# Reading a minibinder's interface with a Cu-Zn superoxide dismutase

The surface covered by this minibinder was mostly loop, with a short helical turn presenting a methionine and a histidine among charged side chains. It belongs to a Cu-Zn superoxide dismutase from Alphaproteobacteria.

Target sequence: MFDKFVLALVSIALMTGFARAEERTADVIDNKGKGIGSMEVKQGPHGVVLRVMLRPGALTPGWHGVHLHEVGDCSDIEKFMHSKGHINPANAEHGFLNPKGPHPADLPNVYAYADGSALAEMFIDGVSLSGGKINLLDADGSAVVVHASPDDHMSQPIGGAGARVACAVLK

Starting binder, 75 residues: QYTEEELAAAFEDFGLKAEKDENGKIEYYYVRGPSKDEAEKLTEEEFLEKARKDPDLTDEELELYLQILRESASQ

The two are predicted to dock like this:
Amino acid sequence: MFDKFVLALVSIALMTGFARAEERTADVIDNKGKGIGSMEVKQGPHGVVLRVMLRPGALTPGWHGVHLHEVGDCSDIEKFMHSKGHINPANAEHGFLNPKGPHPADLPNVYAYADGSALAEMFIDGVSLSGGKINLLDADGSAVVVHASPDDHMSQPIGGAGARVACAVLK
Amino acid sequence: QYTEEELAAAFEDFGLKAEKDENGKIEYYYVRGPSKDEAEKLTEEEFLEKARKDPDLTDEELELYLQILRESASQ
Repeated sequence: MFDKFVLALVSIALMTGFARAEERTADVIDNKGKGIGSMEVKQGPHGVVLRVMLRPGALTPGWHGVHLHEVGDCSDIEKFMHSKGHINPANAEHGFLNPKGPHPADLPNVYAYADGSALAEMFIDGVSLSGGKINLLDADGSAVVVHASPDDHMSQPIGGAGARVACAVLK
Repeated sequence: QYTEEELAAAFEDFGLKAEKDENGKIEYYYVRGPSKDEAEKLTEEEFLEKARKDPDLTDEELELYLQILRESASQ
């Protein structure tokens, strides 16, 4: 009797823990539909840690803008328009270097090496996977979108980052 | 098929914005600079010209967006 109750409580706690998820891993697809690596998101007490792990040949060499998009839908290969716009509930201006910004979707650039691979880790302040004010795992989820060009962290609307070239779904 | 919101967000990536005024008239803007307050108002012809020159936007997407905007403006 007692051992069965203990097992039931542990099972409930594990299920609750998994449902709230301390982390997510998402496959990254490029705008040709090729799997190019993964992203990992871990919940911290004040935001999330995003790790980007892209294989050789994934991106053109150099800096790439990266942003959080409203909807976790990367199914429209080539364009990634189903991810909609940036997460920006306050309608703030773009840019870490902009005194009127940033907005929650603003992220540091990711650097692709000469072979097209990328390995980066960054902290995203003020968002949560769930249970916060701005949640990446809401009913629609969210997407992490990589752009063709660098984000200059200042100019509207997206720092000149250009076309959407890779996409990862957080759900 | 894309919704108005999806197309609007995609065009805004390139600084191309279209909004309905209080009378349902479509207003066109270009925003590429240090502030949203520096938006350049465009005629529809100027908006189309900028959109067609962008290598990442297709004429098909542009035509669909304009169709959806005009249909929602009439309602």

Every structure here was a computed model of the two proteins together, and every binding outcome a prediction rather than a measurement. A script chose the mutations, all in the binder. Each mutant was compared with the parent, the best design so far, and its mutations were carried forward only if it replaced that parent.

## 1. G33Y and S35K

The first mutant changed G to Y at position 33 and S to K at position 35. In this binder loop, G33 had hydrogen-bonded backbone to backbone with the target's Q156, and S35 had hydrogen-bonded to the target's E93.

The mutant's predicted grip was far looser than the parent's, with no reliable bound arrangement. Lysine could in principle pair with E93, but the loop may have needed glycine's flexibility or simply small residues.

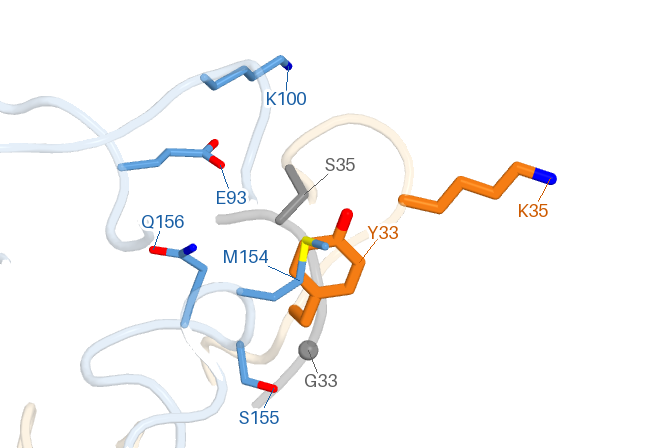
G33Y and S35K near target E93 and Q156, with old side chains gray, new ones orange and target residues blue. Only one of the repeated predictions is pictured each time, with dashes for its possible hydrogen bonds; the description keeps to bonds found in a majority of the models.

## 2. E12Q and E61W

Next came E to Q at position 12 and E to W at position 61. E12, in helix 1, had grazed the target's P157. E61, in helix 3, had rested against the target's K79 and M81, forming a salt bridge with K79.

In terms of predicted binding, this was a step backward. Q12 still grazed P157, W61 kept the packing, and the binder's L7 settled against M81. The lost salt bridge was the likeliest cost.

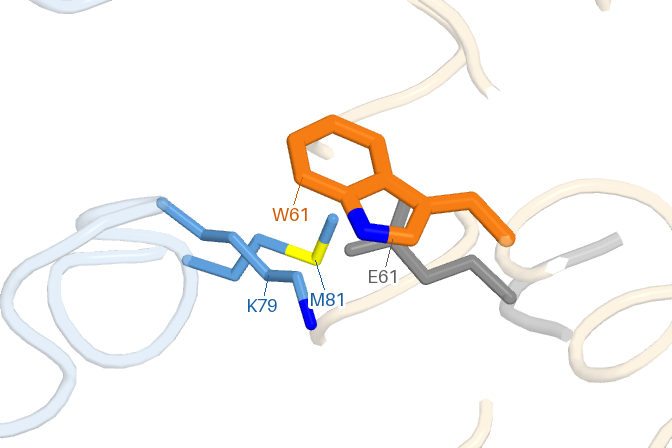
E61W beside target K79 and M81.

## 3. E6R and D13Q

Helix 1 received E to R at position 6 and D to Q at position 13. E6 had lain against the target's M81, H82 and K84, hydrogen-bonding to H82. D13 had touched the target's I158 and formed a salt bridge with R164.

The parent was predicted to be by far the better binder, and the mutant found no dependable pose. Both mutations removed an acid facing a positive target residue, so either could have been responsible.

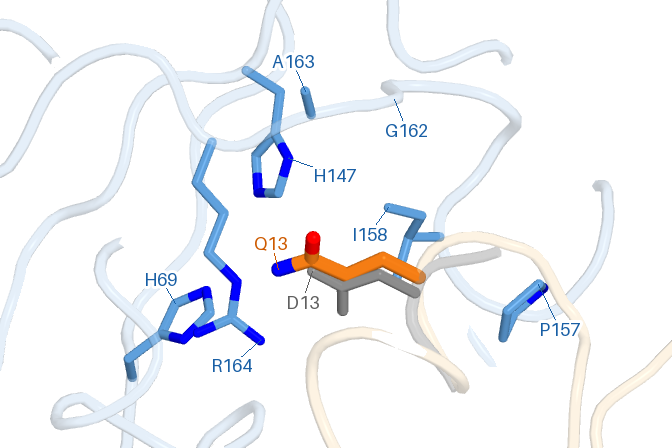
D13Q laid onto the earlier design's pose, near target I158 and R164.

## 4. E12P and D13S

E to P at position 12 came with D to S at position 13, replacing the residues beside the target's P157 and R164, respectively.

With these introduced, modelled binding weakened sharply, and the binder's placement became uncertain. Proline can disrupt a helix, and serine cannot form a salt bridge; both may have mattered.

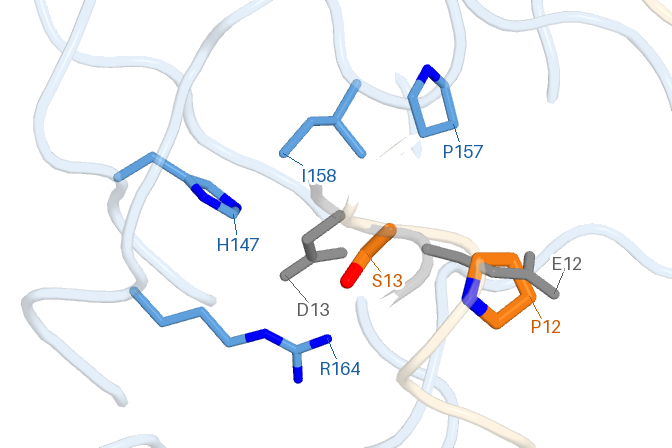
E12P and D13S near target P157, I158 and R164.

## 5. Y2M and E61Q

This mutant carried Y to M at position 2 and E to Q at position 61. Y2 had nestled against the target's D76, M81 and H82, hydrogen-bonding to D76, while E61 had paired with the target's K79.

The mutations were predicted to reduce affinity greatly, leaving no trustworthy pose. Methionine lacks tyrosine's ring and hydroxyl, and glutamine lacks glutamate's charge, so the binder may have lost anchors on both sides of M81.

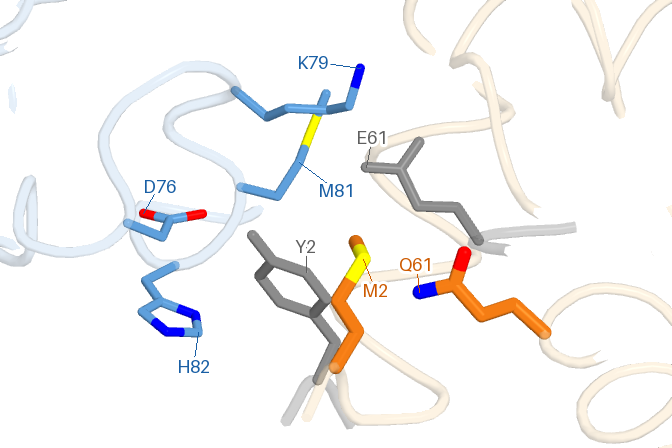
Y2M and E61Q around target D76, K79, M81 and H82.

## 6. L7V and P34T

The mutations were L to V at position 7 and P to T at position 34. L7 had brushed the target's M81, and P34 had skimmed several target loop residues, including M154 and Q156.

The computed grip was about the same as before, and the parent stayed. V7 packed against M81 and T34 against M154. Helix 1 gained hydrogen bonds to the target's G162 and R164, but the binder's D37 lost its salt bridge to the target's K100, and some packing elsewhere disappeared. Gains and losses may have cancelled.

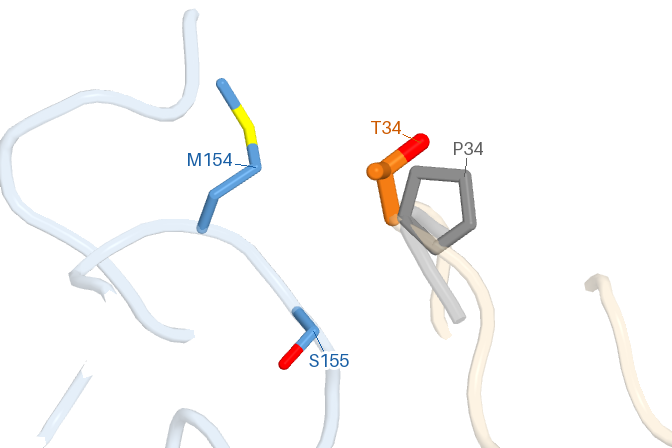
P34T beside target M154 and S155.

## 7. L7D and A10V

L to D at position 7 accompanied A to V at position 10. L7 had lain at the edge of the target's M81, and A10 directly against it.

For predicted binding, this was a long step backward. V10 still touched M81, but D7 made no lasting contact. The binder's E5 and A9 lost their packing on the target's K84, and E61 its packing on M81. A charge beside a greasy methionine, or valine's extra bulk, may have shifted the helix.

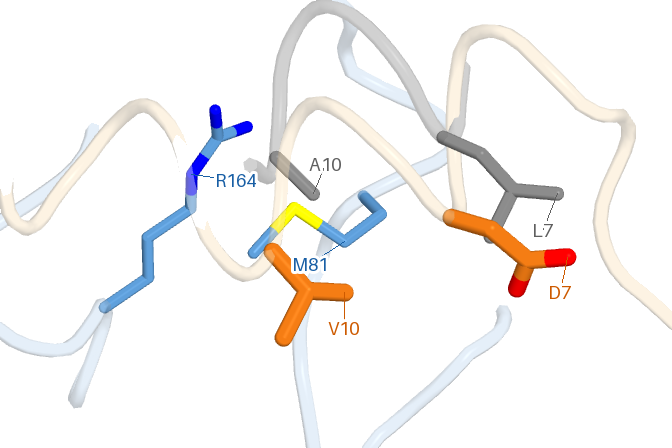
L7D and A10V with target M81 and R164.

## 8. E6R and F14A

E to R at position 6 returned, now with F to A at position 14. E6 had hydrogen-bonded to the target's H82 beside K84, and F14 had lain against the target's G162.

The parent was expected to outperform this mutant by a wide margin, and no convincing complex emerged. Arginine may have been repelled by K84, though removing the phenyl ring was another plausible cause.

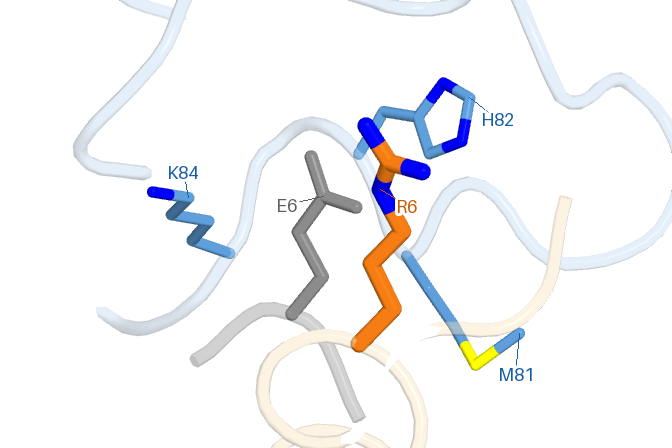
E6R beside target M81, H82 and K84.

## 9. V31L and A73P

This pair was V to L at position 31 and A to P at position 73, both in loops. V31 had only brushed the target's Q156 and P157; A73 had made no persistent contact.

Once they were introduced, predicted binding improved, and this mutant became the parent. Neither new residue touched the target steadily, and the binder's K36 lost its packing on Q156. The contacts did not explain the gain.

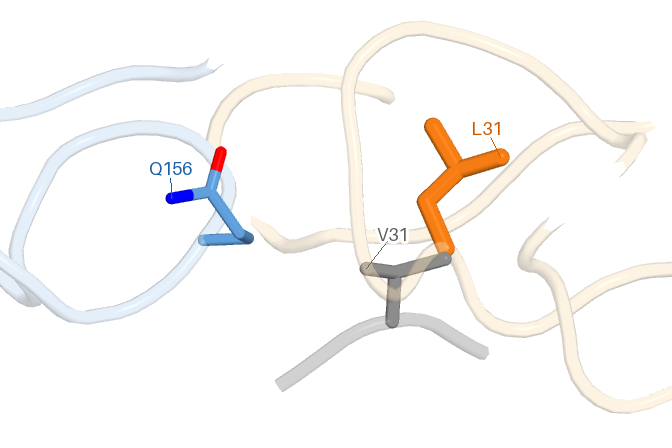
V31L near target Q156.

## 10. P55A and Y65F

The new parent received P to A at position 55, in a loop, and Y to F at position 65, in helix 3. Neither old residue had been in steady contact with the target.

The pair was predicted to reduce affinity. The new residues also stayed clear, but the binder's D56 lost its packing on the target's A163, and E61 its packing on K79 and M81. Proline's rigidity or tyrosine's hydroxyl may have helped position those neighbors.

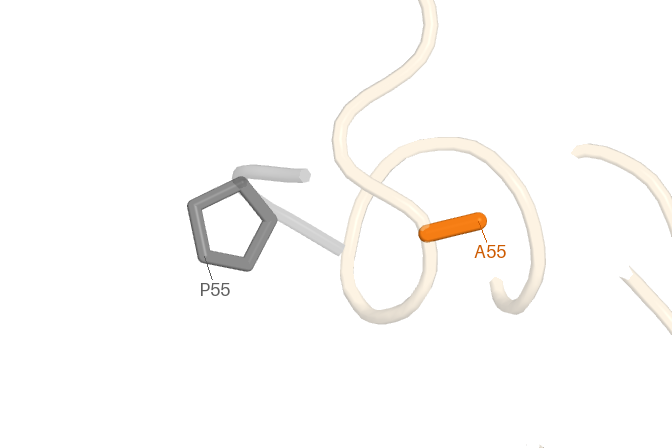
P55A, with the old binder laid onto the new pose and no target residue close enough to draw.

## 11. Y2I and D13M

Y to I at position 2 was combined with D to M at position 13. Y2 had hydrogen-bonded to the target's D76, and D13 had paired with the target's R164.

The modelled grip was much looser, with no credible pose. These hydrophobic replacements could offer packing, but probably could not make up for the polar interactions.

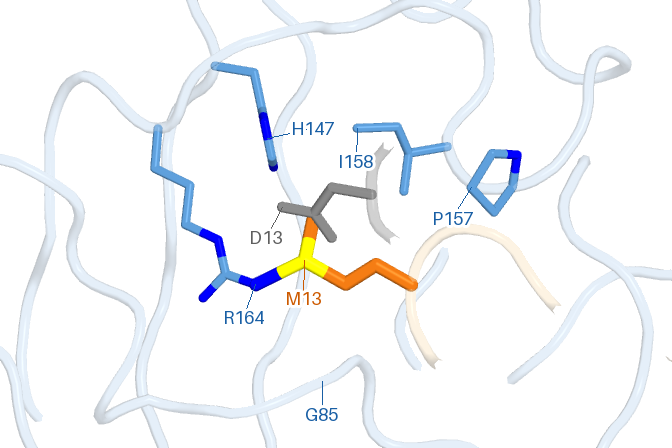
D13M near target P157, I158 and R164.

## 12. E12K and D13S

Here E to K at position 12 joined D to S at position 13, again replacing the acids by the target's P157 and R164.

As a predicted binder, the mutant fell far behind the parent and could not be placed with confidence. Losing D13 was a recurring suspect, although the added positive charge near R164 could also have contributed.

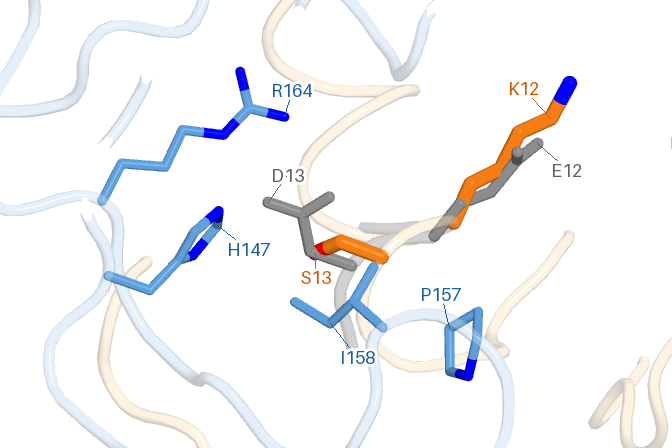
E12K and D13S laid onto the earlier design's pose, near target P157 and R164.

## 13. E6S and E12D

Two side chains were shortened: E to S at position 6, against the target's M81, H82 and K84, and E to D at position 12, at the fringe of the target's P157.

The parent was predicted to remain the better binder. S6 only grazed M81 and K84 and lost the H82 hydrogen bond, the probable cost. D12 packed against P157 and the binder's A9 and D13 gained contacts with R164, while F14 came away from the target's G162.

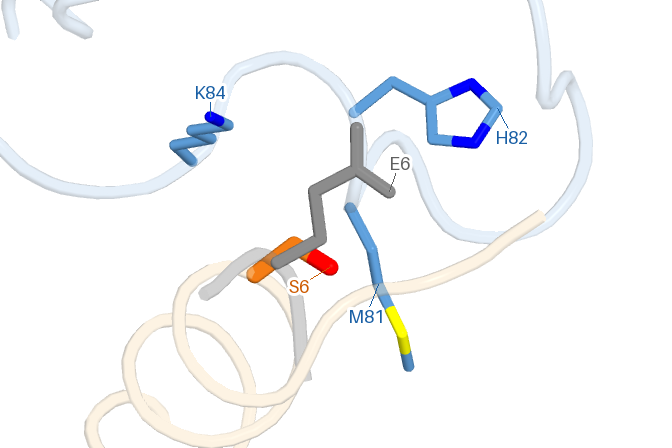
E6S beside target M81, H82 and K84.

## 14. E6T and P34I

The mutations were E to T at position 6 and P to I at position 34. E6 had hydrogen-bonded to the target's H82, while P34 had lightly touched the target's E93 and Q156.

With both in place, computed binding weakened severely, and no pose was reliable. Threonine is short, uncharged and poorly suited to helices, though isoleucine may also have disturbed the loop.

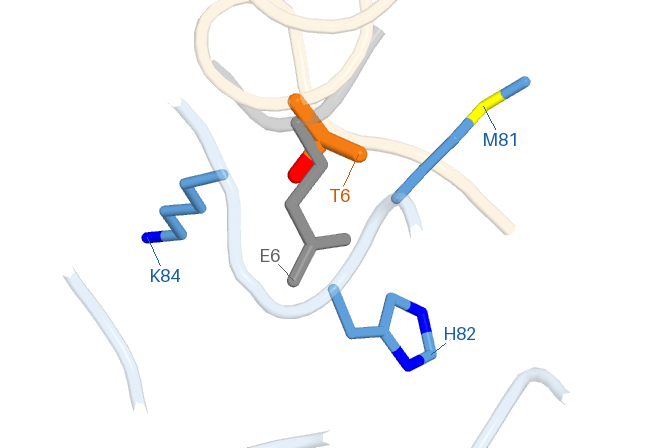
E6T beside target M81, H82 and K84.

## 15. E6D and E38D

This mutant changed E to D at position 6 and E to D at position 38. E6 had met the target's M81, H82 and K84; E38 had no regular partner on the target.

The pair was predicted to roughly preserve affinity and was not carried forward. D6 kept the H82 hydrogen bond and formed a salt bridge with K84, while the binder's E5 lost its own. D38 stayed off the target. At position 6, the acid seemed to matter more than its length.

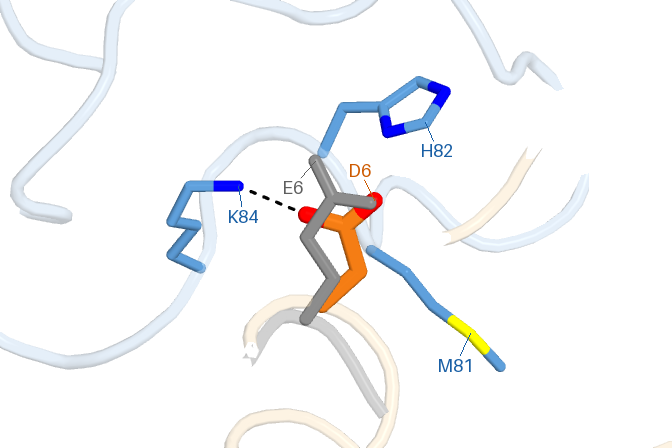
E6D beside target M81, H82 and K84.

## 16. E12N and I68L

E to N at position 12 came with I to L at position 68. E12 had just reached the target's P157, and I68, in helix 3, had made no steady contact.

The predicted grip was tighter, and this mutant became the parent. N12 packed against P157, while L68 stayed off the interface. A short, neutral side chain may have suited that proline, but D12 had packed there too, and L68 could have helped through the fold.

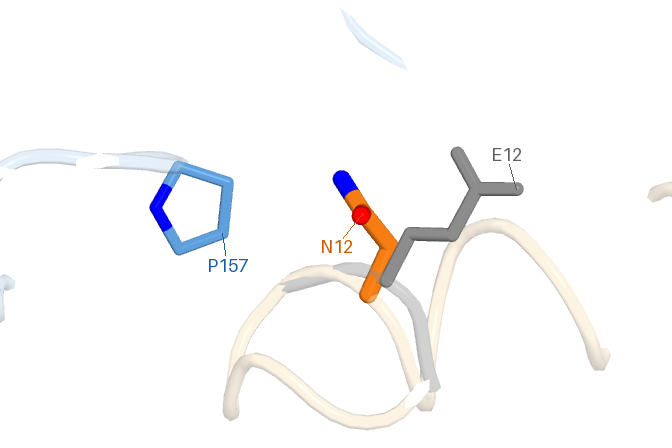
E12N beside target P157.

## 17. D37K and D56I

These loop mutations were D to K at position 37 and D to I at position 56. D37 had formed a salt bridge with the target's K100. D56 had touched the target's A163 and hydrogen-bonded through its backbone to K79.

In terms of predicted binding, this was a major setback. I56 kept the backbone bond but left A163. K37 had no stable partner, and the binder's K36 lost its hydrogen bonds to the target's N91 and E93. Repulsion from K100 may have displaced that loop, outweighing new contacts near M81 and R164.

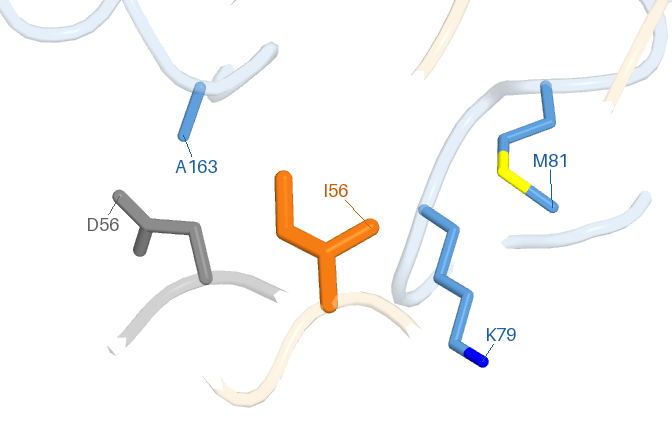
D56I near target K79, M81 and A163.

## What this target wants from a binder

The best design was mutant 16, carrying E12N, V31L, I68L and A73P. Its predicted binding was far better than the starting design's, with a confidently modelled interface in which L31 now packed against the target's Q156.

Final binder: QYTEEELAAAFNDFGLKAEKDENGKIEYYYLRGPSKDEAEKLTEEEFLEKARKDPDLTDEELELYLQLLRESPSQ

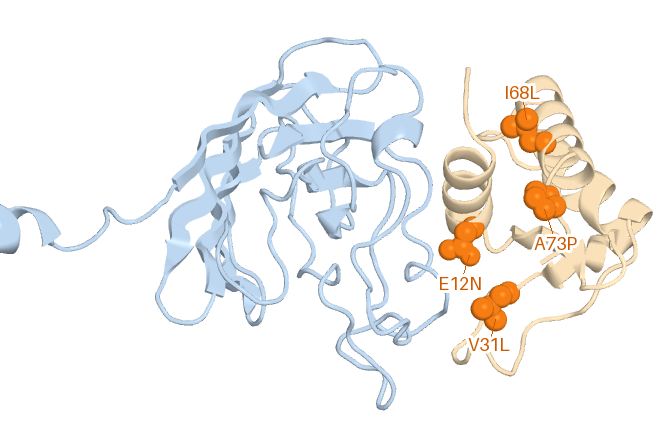
The final complex, with the target pale blue, the binder pale orange and side chains that differ from the start as orange spheres.

Because mutations came in pairs, the preferences at single positions remain inferences. The predictions favored acids facing the target's positive residues: E or D at binder position 6 by H82 and K84, D13 by R164, D37 by K100 and E61 by K79. Around the target's M81, they favored Y2, with its hydroxyl reaching D76, a small A10 and a nonpolar residue at position 7.

Elsewhere, the favored binder kept F14 against the target's G162, placed N12 against P157, and held G33, S35 and K36 along Q156, E93 and N91. The predictions argued against neutralizing or reversing the key acids, adding bulk at positions 33 and 35, putting proline within helix 1, and assuming that residues off the interface, such as P55 and Y65, are free to change.